The target is phosphoglycerate/bisphosphoglycerate mutase.

Target sequence: MPTIYYVRHGKTEWNALGRFQGLQDIPLNDLGRAEAVKAGDILRKLLAREGRDPFGLGFVTSPLIRARGTMELMRGALDLSPHDYSVDDRLREVGYGHWEGLTLAEMKAANPDVFAAREADKWSVAPPGGESYASATARLRDWYRSLRTSTVAVAHSGTARALMAVLGLQTAQAAASLRIEQGAVYVLGEGEMIKHG

Starting minibinder sequence: MSEEDIEELKNAVKAYAKSFAEPEEAEKVVKRVEDIDDAEELSSIFKEVFKKTGGTTDFVNDLIDAHGFNSGYLISDFRAKLEQ

Predicted complex (target, then binder):
Amino acid sequence: MPTIYYVRHGKTEWNALGRFQGLQDIPLNDLGRAEAVKAGDILRKLLAREGRDPFGLGFVTSPLIRARGTMELMRGALDLSPHDYSVDDRLREVGYGHWEGLTLAEMKAANPDVFAAREADKWSVAPPGGESYASATARLRDWYRSLRTSTVAVAHSGTARALMAVLGLQTAQAAASLRIEQGAVYVLGEGEMIKHG
Amino acid sequence: MSEEDIEELKNAVKAYAKSFAEPEEAEKVVKRVEDIDDAEELSSIFKEVFKKTGGTTDFVNDLIDAHGFNSGYLISDFRAKLEQ
């Protein structure tokens, strides 16, 4: 089983506003850029401690600009060329459809019945016009099965939740409530998840 | 707790109130917590607002996630106690 070094993209202005981003292509803010550098420094220390050469790892991101920006800053902190990474659409965030740009209060007000139904079964019930975690799990399983080497992946919180279920690290119910911090590195492998930073 | 952790807890209490309390109540909560630097006092206010609004742990987790609060460990522990 390859090791995955998972990083959630740094903060955006929509994080600051509490607005759900989904597939909307919101760039990093200043704090998010600092978080990306911090995650790079954490990763550099981890790899040095493990005796691992960064050139032996895969580097892959979500297509969204906040993930790509995070990867580029992380690679800079590792003294690597910022653009030598691949992009994989399967790592995109969980789509929130009509709820993209909304706060939780706005979602509840706009679609109270769907909001309540999703509260009762977050895994299977999709936001209006969006994607369920169950659907995201399928594409994350395909991505995971495609890995040939230990990999640095930069993506999103919803993506991380789905991946935890794919790896058997959490039940579907528990995974839907996981907190994935920005500015940290999550090491996934050997039946466990270890947060650094 | 660091000053950063206290500030994030304060912001989480404000964000929660703005999301789920009536506007007048949210404004009162925002003003009430503005000058508080004590984590236990902020946590007590959050518990009070959470119970008054009928909140759930899923809403708190989603709020933490949307904002990217690093103080989420503190809120998570606090949230678990609210479900008791």
């Amino acid at each position: 089983m390859p090791t995955i070094y998972y990083v959630r993209h740094g903060k955006t202005e929509w994080n600051a506003l509490g607005r759900f981003q989904g597939l909307q292509d919101i760039p990093l803010n200043d704090l998010g850029r600092a978080e990306a550098v911090k995650a790079g420094d954490i990763l550099r220390k981890l790899l040095a401690r493990e005796g691992r050469d960064p050139f032996g790892l895969g580097f892959v991101t979500s297509p969204l600009i906040r993930a790509r920006g995070t990867m580029e800053l992380m690679r800079g902190a590792l003294d690597l060329s910022p653009h030598d990474y691949s992009v994989d659409d399967r790592l995109r965030e969980v789509g929130y459809g009509h709820w993209e740009g909304l706060t939780l209060a706005e979602m509840k007000a706009a679609n109270p019945d769907v909001f309540a139904a999703r509260e009762a079964d977050k895994w299977s019930v999709a936001p209006p016009g969006g994607e369920s975690y169950a659907s995201a799990t399928a594409r994350l399983r395909d991505w995971y099965r495609s890995l040939r080497t230990s990999t640095v992946a930069v993506a999103h919180s919803g993506t991380a939740r789905a991946l935890m279920a794919v790896l058997g690290l959490q039940t579907a119910q528990a995974a839907a409530s996981l907190r994935i911090e920005q500015g940290a590195v999550y090491v996934l492998g050997e039946g466990e998840m270890i947060k650094h930073g | 707790m660091s000053e950063e952790d206290i500030e994030e807890l304060k912001n989480a209490v404000k964000a929660y109130a703005k999301s789920f309390a009536e506007p007048e109540e949210a404004e009162k909560v925002v003003k009430r917590v503005e000058d508080i630097d004590d984590a236990e006092e902020l946590s007590s206010i959050f518990k009070e607002v959470f119970k008054k609004t009928g909140g759930t742990t899923d809403f708190v987790n989603d709020l933490i996630d949307a904002h990217g609060f690093n103080s989420g460990y503190l809120i998570s522990d606090f949230r678990a106690k609210l479900e008791q």

All structures and binding outcomes described here are computed predictions, and none comes from an experiment.

The first trial makes D58S in helix 4 of the binder, where Asp58 hydrogen bonds to the target's Ser177. For this mutation, the model expects binding to rise, and the variant becomes the parent, the best design so far and the basis for the next trial. Ser58 hydrogen bonds to the target's Glu119 and Lys122 instead. A small, neutral hydroxyl probably sits more easily beside Glu119 than a carboxylate does.

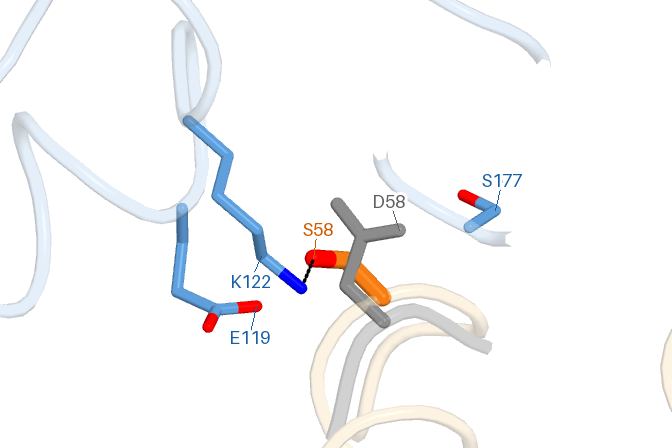
D58S, with the old side chain in gray, the new one in orange, and target residues Glu119, Lys122 and Ser177 in blue. In every panel, a dashed line is a polar contact in that particular model; the text goes by what most predictions agree on, which may be fewer bonds.

F59V changes the neighboring Phe59, which rests against the target's Phe115 and Glu119. With F59V in place, the binder is predicted to outperform the parent, and the mutation is kept. Valine touches the same residues, so the contacts alone do not explain the gain.

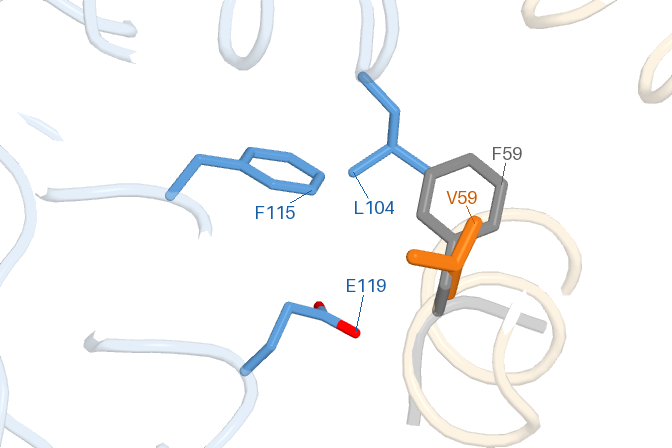
F59V beside target residues Leu104, Phe115 and Glu119.

N70L alters a binder loop, where Asn70 lies against the target's Glu181 and hydrogen bonds to the backbone of Gln182. Predicted affinity for the target worsens, so Asn70 stays. Leucine only grazes the target's Arg179, Glu181 and Gln182, and its side chain, unable to hydrogen bond, seems poorly matched to this polar stretch.

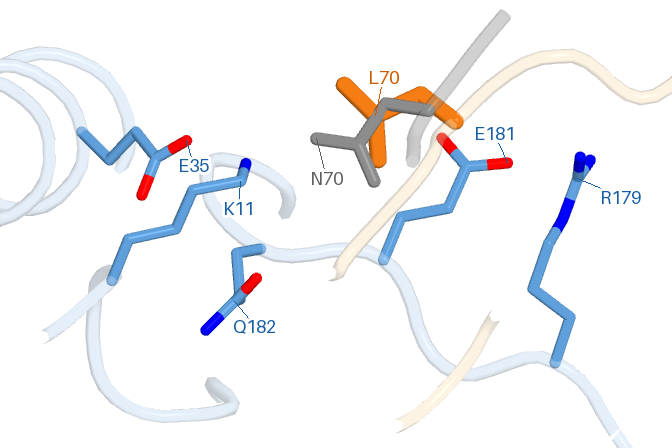
N70L near target residues Arg179, Glu181 and Gln182.

F20Y+D65P changes two helices at once. In helix 1, Phe20 packs against the target's Leu104. In helix 4, Asp65 forms salt bridges with the target's Arg8 and Arg161, and hydrogen bonds to Ser157 and, through its backbone, to Arg8. For this pair, the model expects binding to fall sharply, and neither mutation is kept. The variant cannot be placed reliably on the target. Proline removes a charge and may distort the helix, but this trial cannot separate its effect from that of tyrosine.

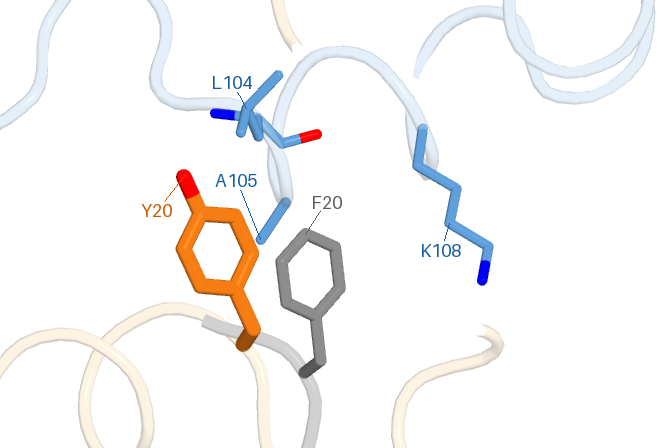
F20Y, with the variant laid onto the parent's pose, near target residues Leu104, Ala105 and Lys108.

D65L+G68Q replaces the same aspartate along with Gly68, a loop residue whose backbone hydrogen bonds to the target's Lys11. With both in place, the binder is predicted to fall far short of the parent, which is retained. Leu65 keeps only the backbone bond to Arg8. Gln68 contacts the target's Arg8 and Lys11 and hydrogen bonds to Asn15 and Gln182, while binder Asn70 loses its bond to Gln182. The new contacts apparently cannot make up for the lost ones, though either mutation could be responsible.

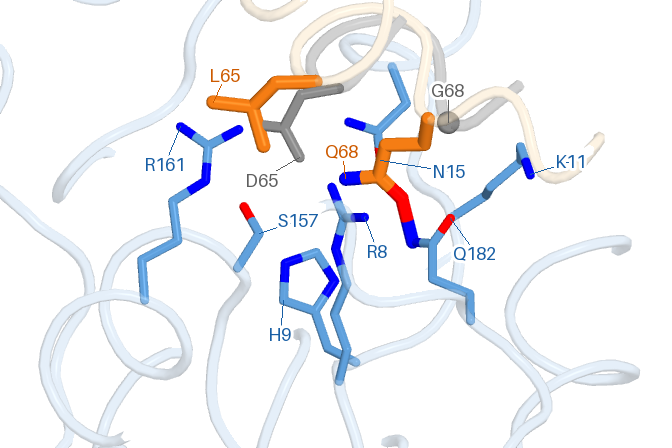
D65L+G68Q among target residues Arg8, Lys11, Asn15, Ser157, Arg161 and Gln182.

S19Q lengthens Ser19 in helix 1, which only just reaches the target's Ala105. Computed affinity improves, and the mutation is carried forward. Gln19 packs against the target's Thr103 and Ala105 and hydrogen bonds to the backbone of Leu104 and Ala105. Elsewhere, binder Phe20 gains contact with Ala105, and binder His67 bonds to the backbone of the target's Asn15. The longer side chain probably brings its amide to backbone groups that serine cannot reach.

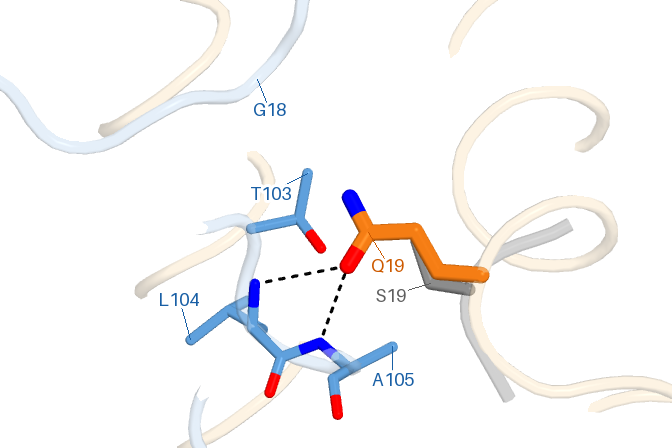
S19Q beside target residues Thr103, Leu104 and Ala105.

L63H replaces Leu63 in helix 4, which leans on the target's Leu104. For L63H, the model expects binding to fall steeply, so leucine remains. Histidine scarcely meets Leu104, although binder Ser71 gains a backbone hydrogen bond to the target's Arg179. A polar ring is probably a poor substitute for leucine beside this hydrophobic residue.

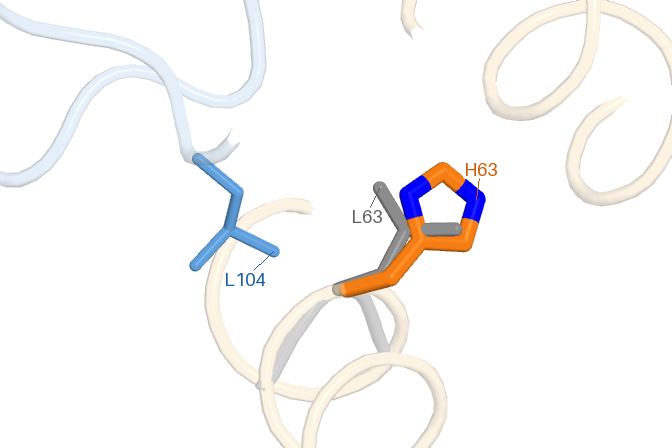
L63H beside target residue Leu104.

D65W puts tryptophan in place of the aspartate that links helix 4 to the target's Arg8, Ser157 and Arg161. With this mutation, the binder is predicted to underperform the parent, and it is set aside. Trp65 retains the backbone bond to Arg8 and lies against Ser157, but this packing seems unable to replace the salt bridges and the side-chain hydrogen bond.

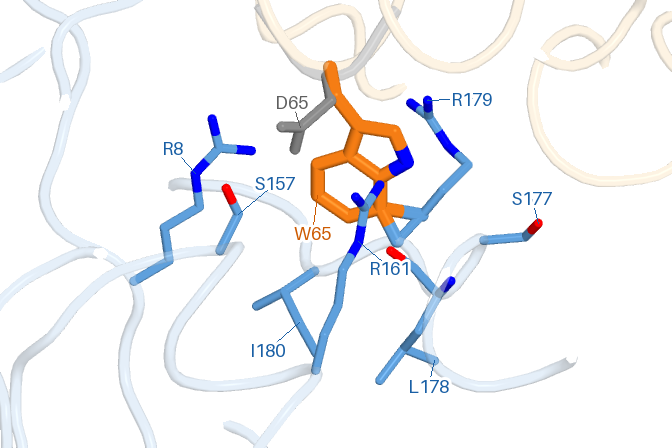
D65W among target residues Arg8, Ser157, Arg161 and Arg179.

V59N revisits Val59 in helix 4, which now packs against the target's Phe115. Modelled affinity worsens, and valine stays. Asn59 still touches Phe115 and adds a hydrogen bond to the target's Glu119, but binder Ser58 loses its bond to target Lys122, and binder Phe20 loses contact with target Ala105. Since valine ranks above both phenylalanine and asparagine, the position appears to favor a compact, nonpolar side chain.

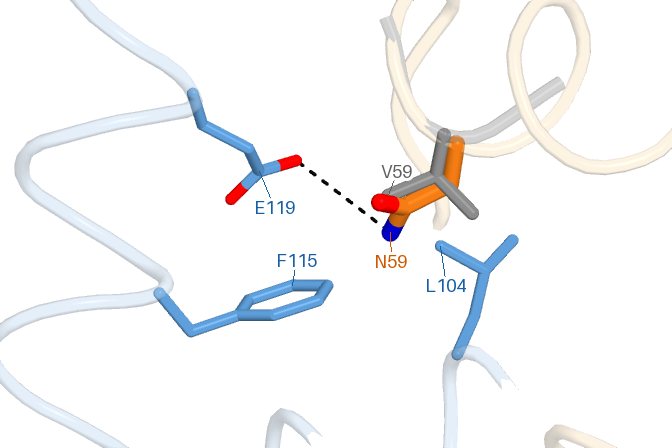
V59N beside target residues Leu104, Phe115 and Glu119.

D65A trims binder Asp65, the partner of the target's Arg8, Ser157 and Arg161, to a methyl side chain. For D65A, the model expects a large drop in binding, and the parent stands. Only the backbone bond to Arg8 survives. Alanine suits helices and adds no bulk, so the missing carboxylate is the likeliest cause, a loss shared by every variant at this position.

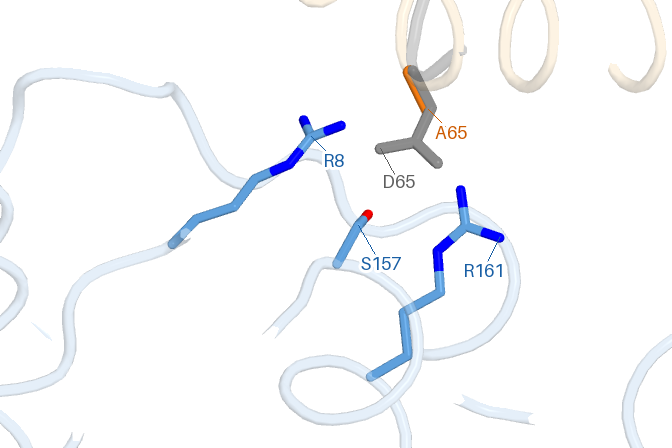
D65A with target residues Arg8, Ser157 and Arg161.

I75N changes Ile75, a binder loop residue resting on the target's Arg179. With I75N in place, the binder is predicted to outperform the parent and takes its place. Asn75 makes no lasting contact with the target, but the backbone of binder Ser71 gains a hydrogen bond to Arg179. The benefit may be indirect, with the loop settling differently around the arginine once isoleucine is gone.

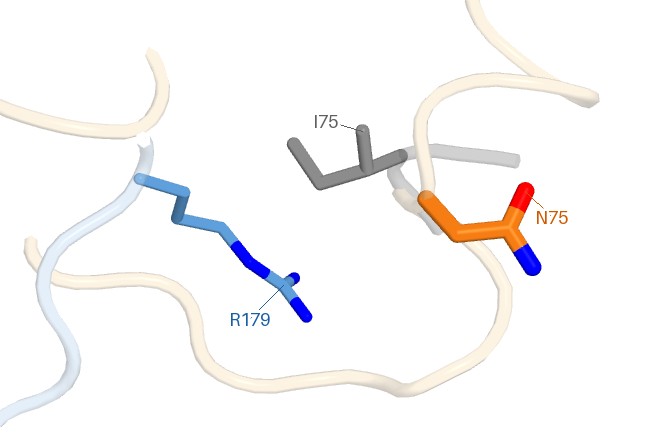
I75N near target residue Arg179.

G68K adds a side chain at loop residue Gly68, whose backbone bonds to the target's Lys11. Predicted affinity worsens greatly, so glycine is retained. Lys68 keeps that bond, presses against the target's Arg8, Gly10, Lys11, Asn15 and Gln182, and adds hydrogen bonds to His9 and Gln182. Binder Asn75 now touches the target's Arg179, while binder Ser71 loses its backbone bond there. Lysine's positive charge lies near Arg8, and repulsion plausibly outweighs the added contacts. Crowding may also matter, which would fit the earlier variant containing Gln68.

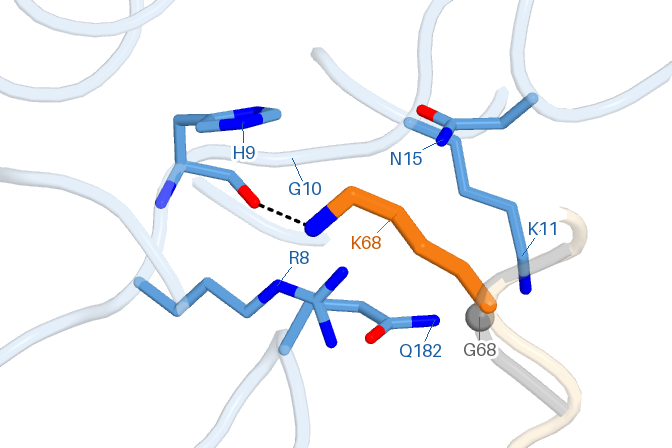
G68K among target residues Arg8, His9, Gly10, Lys11, Asn15 and Gln182.

F20Y, now tried alone, adds a hydroxyl to the helix 1 ring that packs against the target's Leu104 and Ala105. For F20Y, the model expects binding to fall sharply, and Phe20 stays. Tyrosine only brushes those residues. Binder Gln19 loses its hydrogen bond to Leu104, binder Leu63 loses its packing there, and binder Asp62 comes near the like charge of target Glu119. The hydroxyl probably fits poorly in this nonpolar patch and unsettles its neighbors.

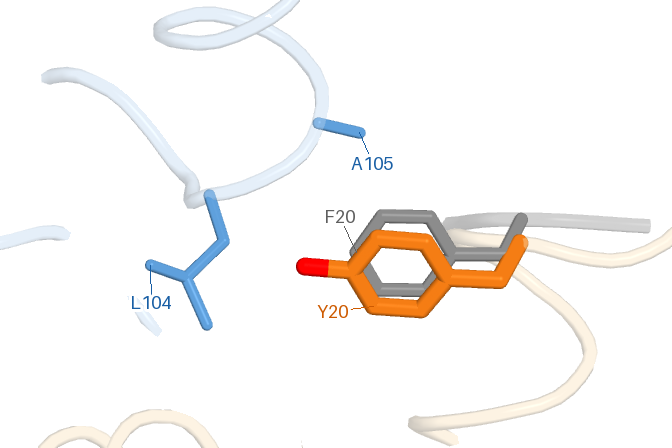
F20Y beside target residues Leu104 and Ala105.

F69Y+R79L changes Phe69 in a loop and Arg79 in helix 5, which lightly touch the target's Arg179 and Ser177, respectively. With both in place, the binder is predicted to outperform the parent, and both are kept. Each new residue only skims Arg179. Binder Asn61, however, now packs against Arg179 and hydrogen bonds to it and to the backbone of Ser177. In exchange, binder Leu63 loses its packing with target Leu104, Asn70 its bond to target Gln182, and Ser71 its backbone bond to Arg179. Removing a positive charge near Arg179 may help, but neither mutation can be credited alone.

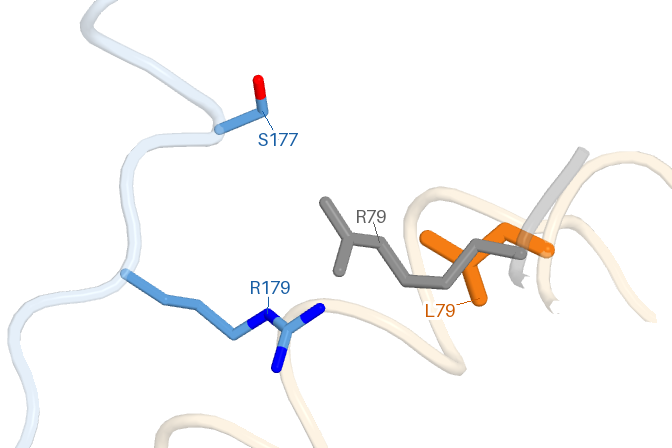
R79L near target residues Ser177 and Arg179.

D62Y replaces Asp62 in helix 4, which forms salt bridges with the target's Lys122 and Arg161, touches Leu104 and lies near Glu119. Computed affinity worsens greatly, and the mutation is discarded. Tyr62 finds no stable contact, the binder shifts on the target, and binder Ser71 loses its hydrogen bonds to the target's Arg179 and Glu181. The salt bridges probably help hold the whole binder in position.

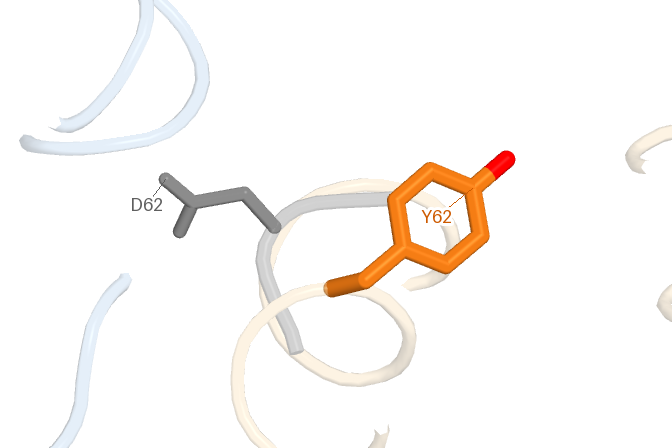
D62Y, with the parent laid onto the variant's pose.

The best design overall carries S19Q+D58S+F59V+F69Y+I75N+R79L. It is predicted to bind far better than the starting design, and its interface is modelled with confidence.

Final sequence: MSEEDIEELKNAVKAYAKQFAEPEEAEKVVKRVEDIDDAEELSSIFKEVFKKTGGTTSVVNDLIDAHGYNSGYLNSDFLAKLEQ

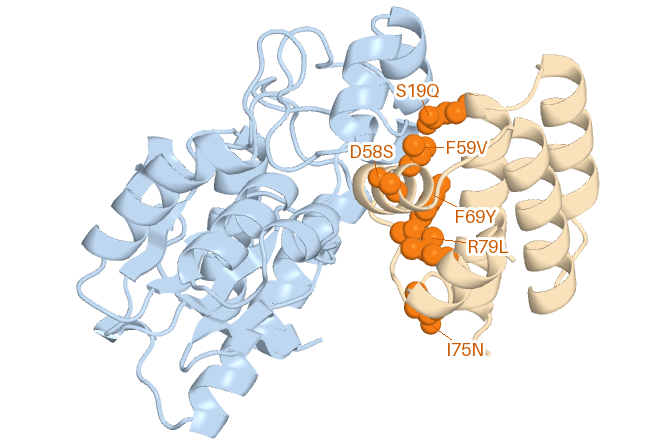
The final complex, with the target in pale blue, the binder in pale orange, and side chains that differ from the start as orange spheres.

Against this target, the predictions favor a binder anchored by carboxylates on helix 4: Asp62 facing the target's Lys122 and Arg161, and Asp65 facing its Arg8, Ser157 and Arg161. Nearby, they favor a small hydroxyl at binder position 58 and a compact nonpolar side chain at 59. Around the target's Leu104 and Ala105, they prefer binder Gln19 for hydrogen bonds to the backbone and Phe20 for packing. Leu63 is also preferred to histidine, although its packing does not persist in the final design.

In the binder's loop, the predictions favor glycine at 68 and asparagine over the aliphatic alternatives at 70 and 75, with Ser71 bonding to the target's Arg179 and Glu181. Binder Tyr69 and Leu79 are supported only as a pair. The predictions argue against removing either anchoring aspartate, adding polarity at 20, 59 or 63, or placing a long, positive side chain beside the target's Arg8, even when the change brings new contacts.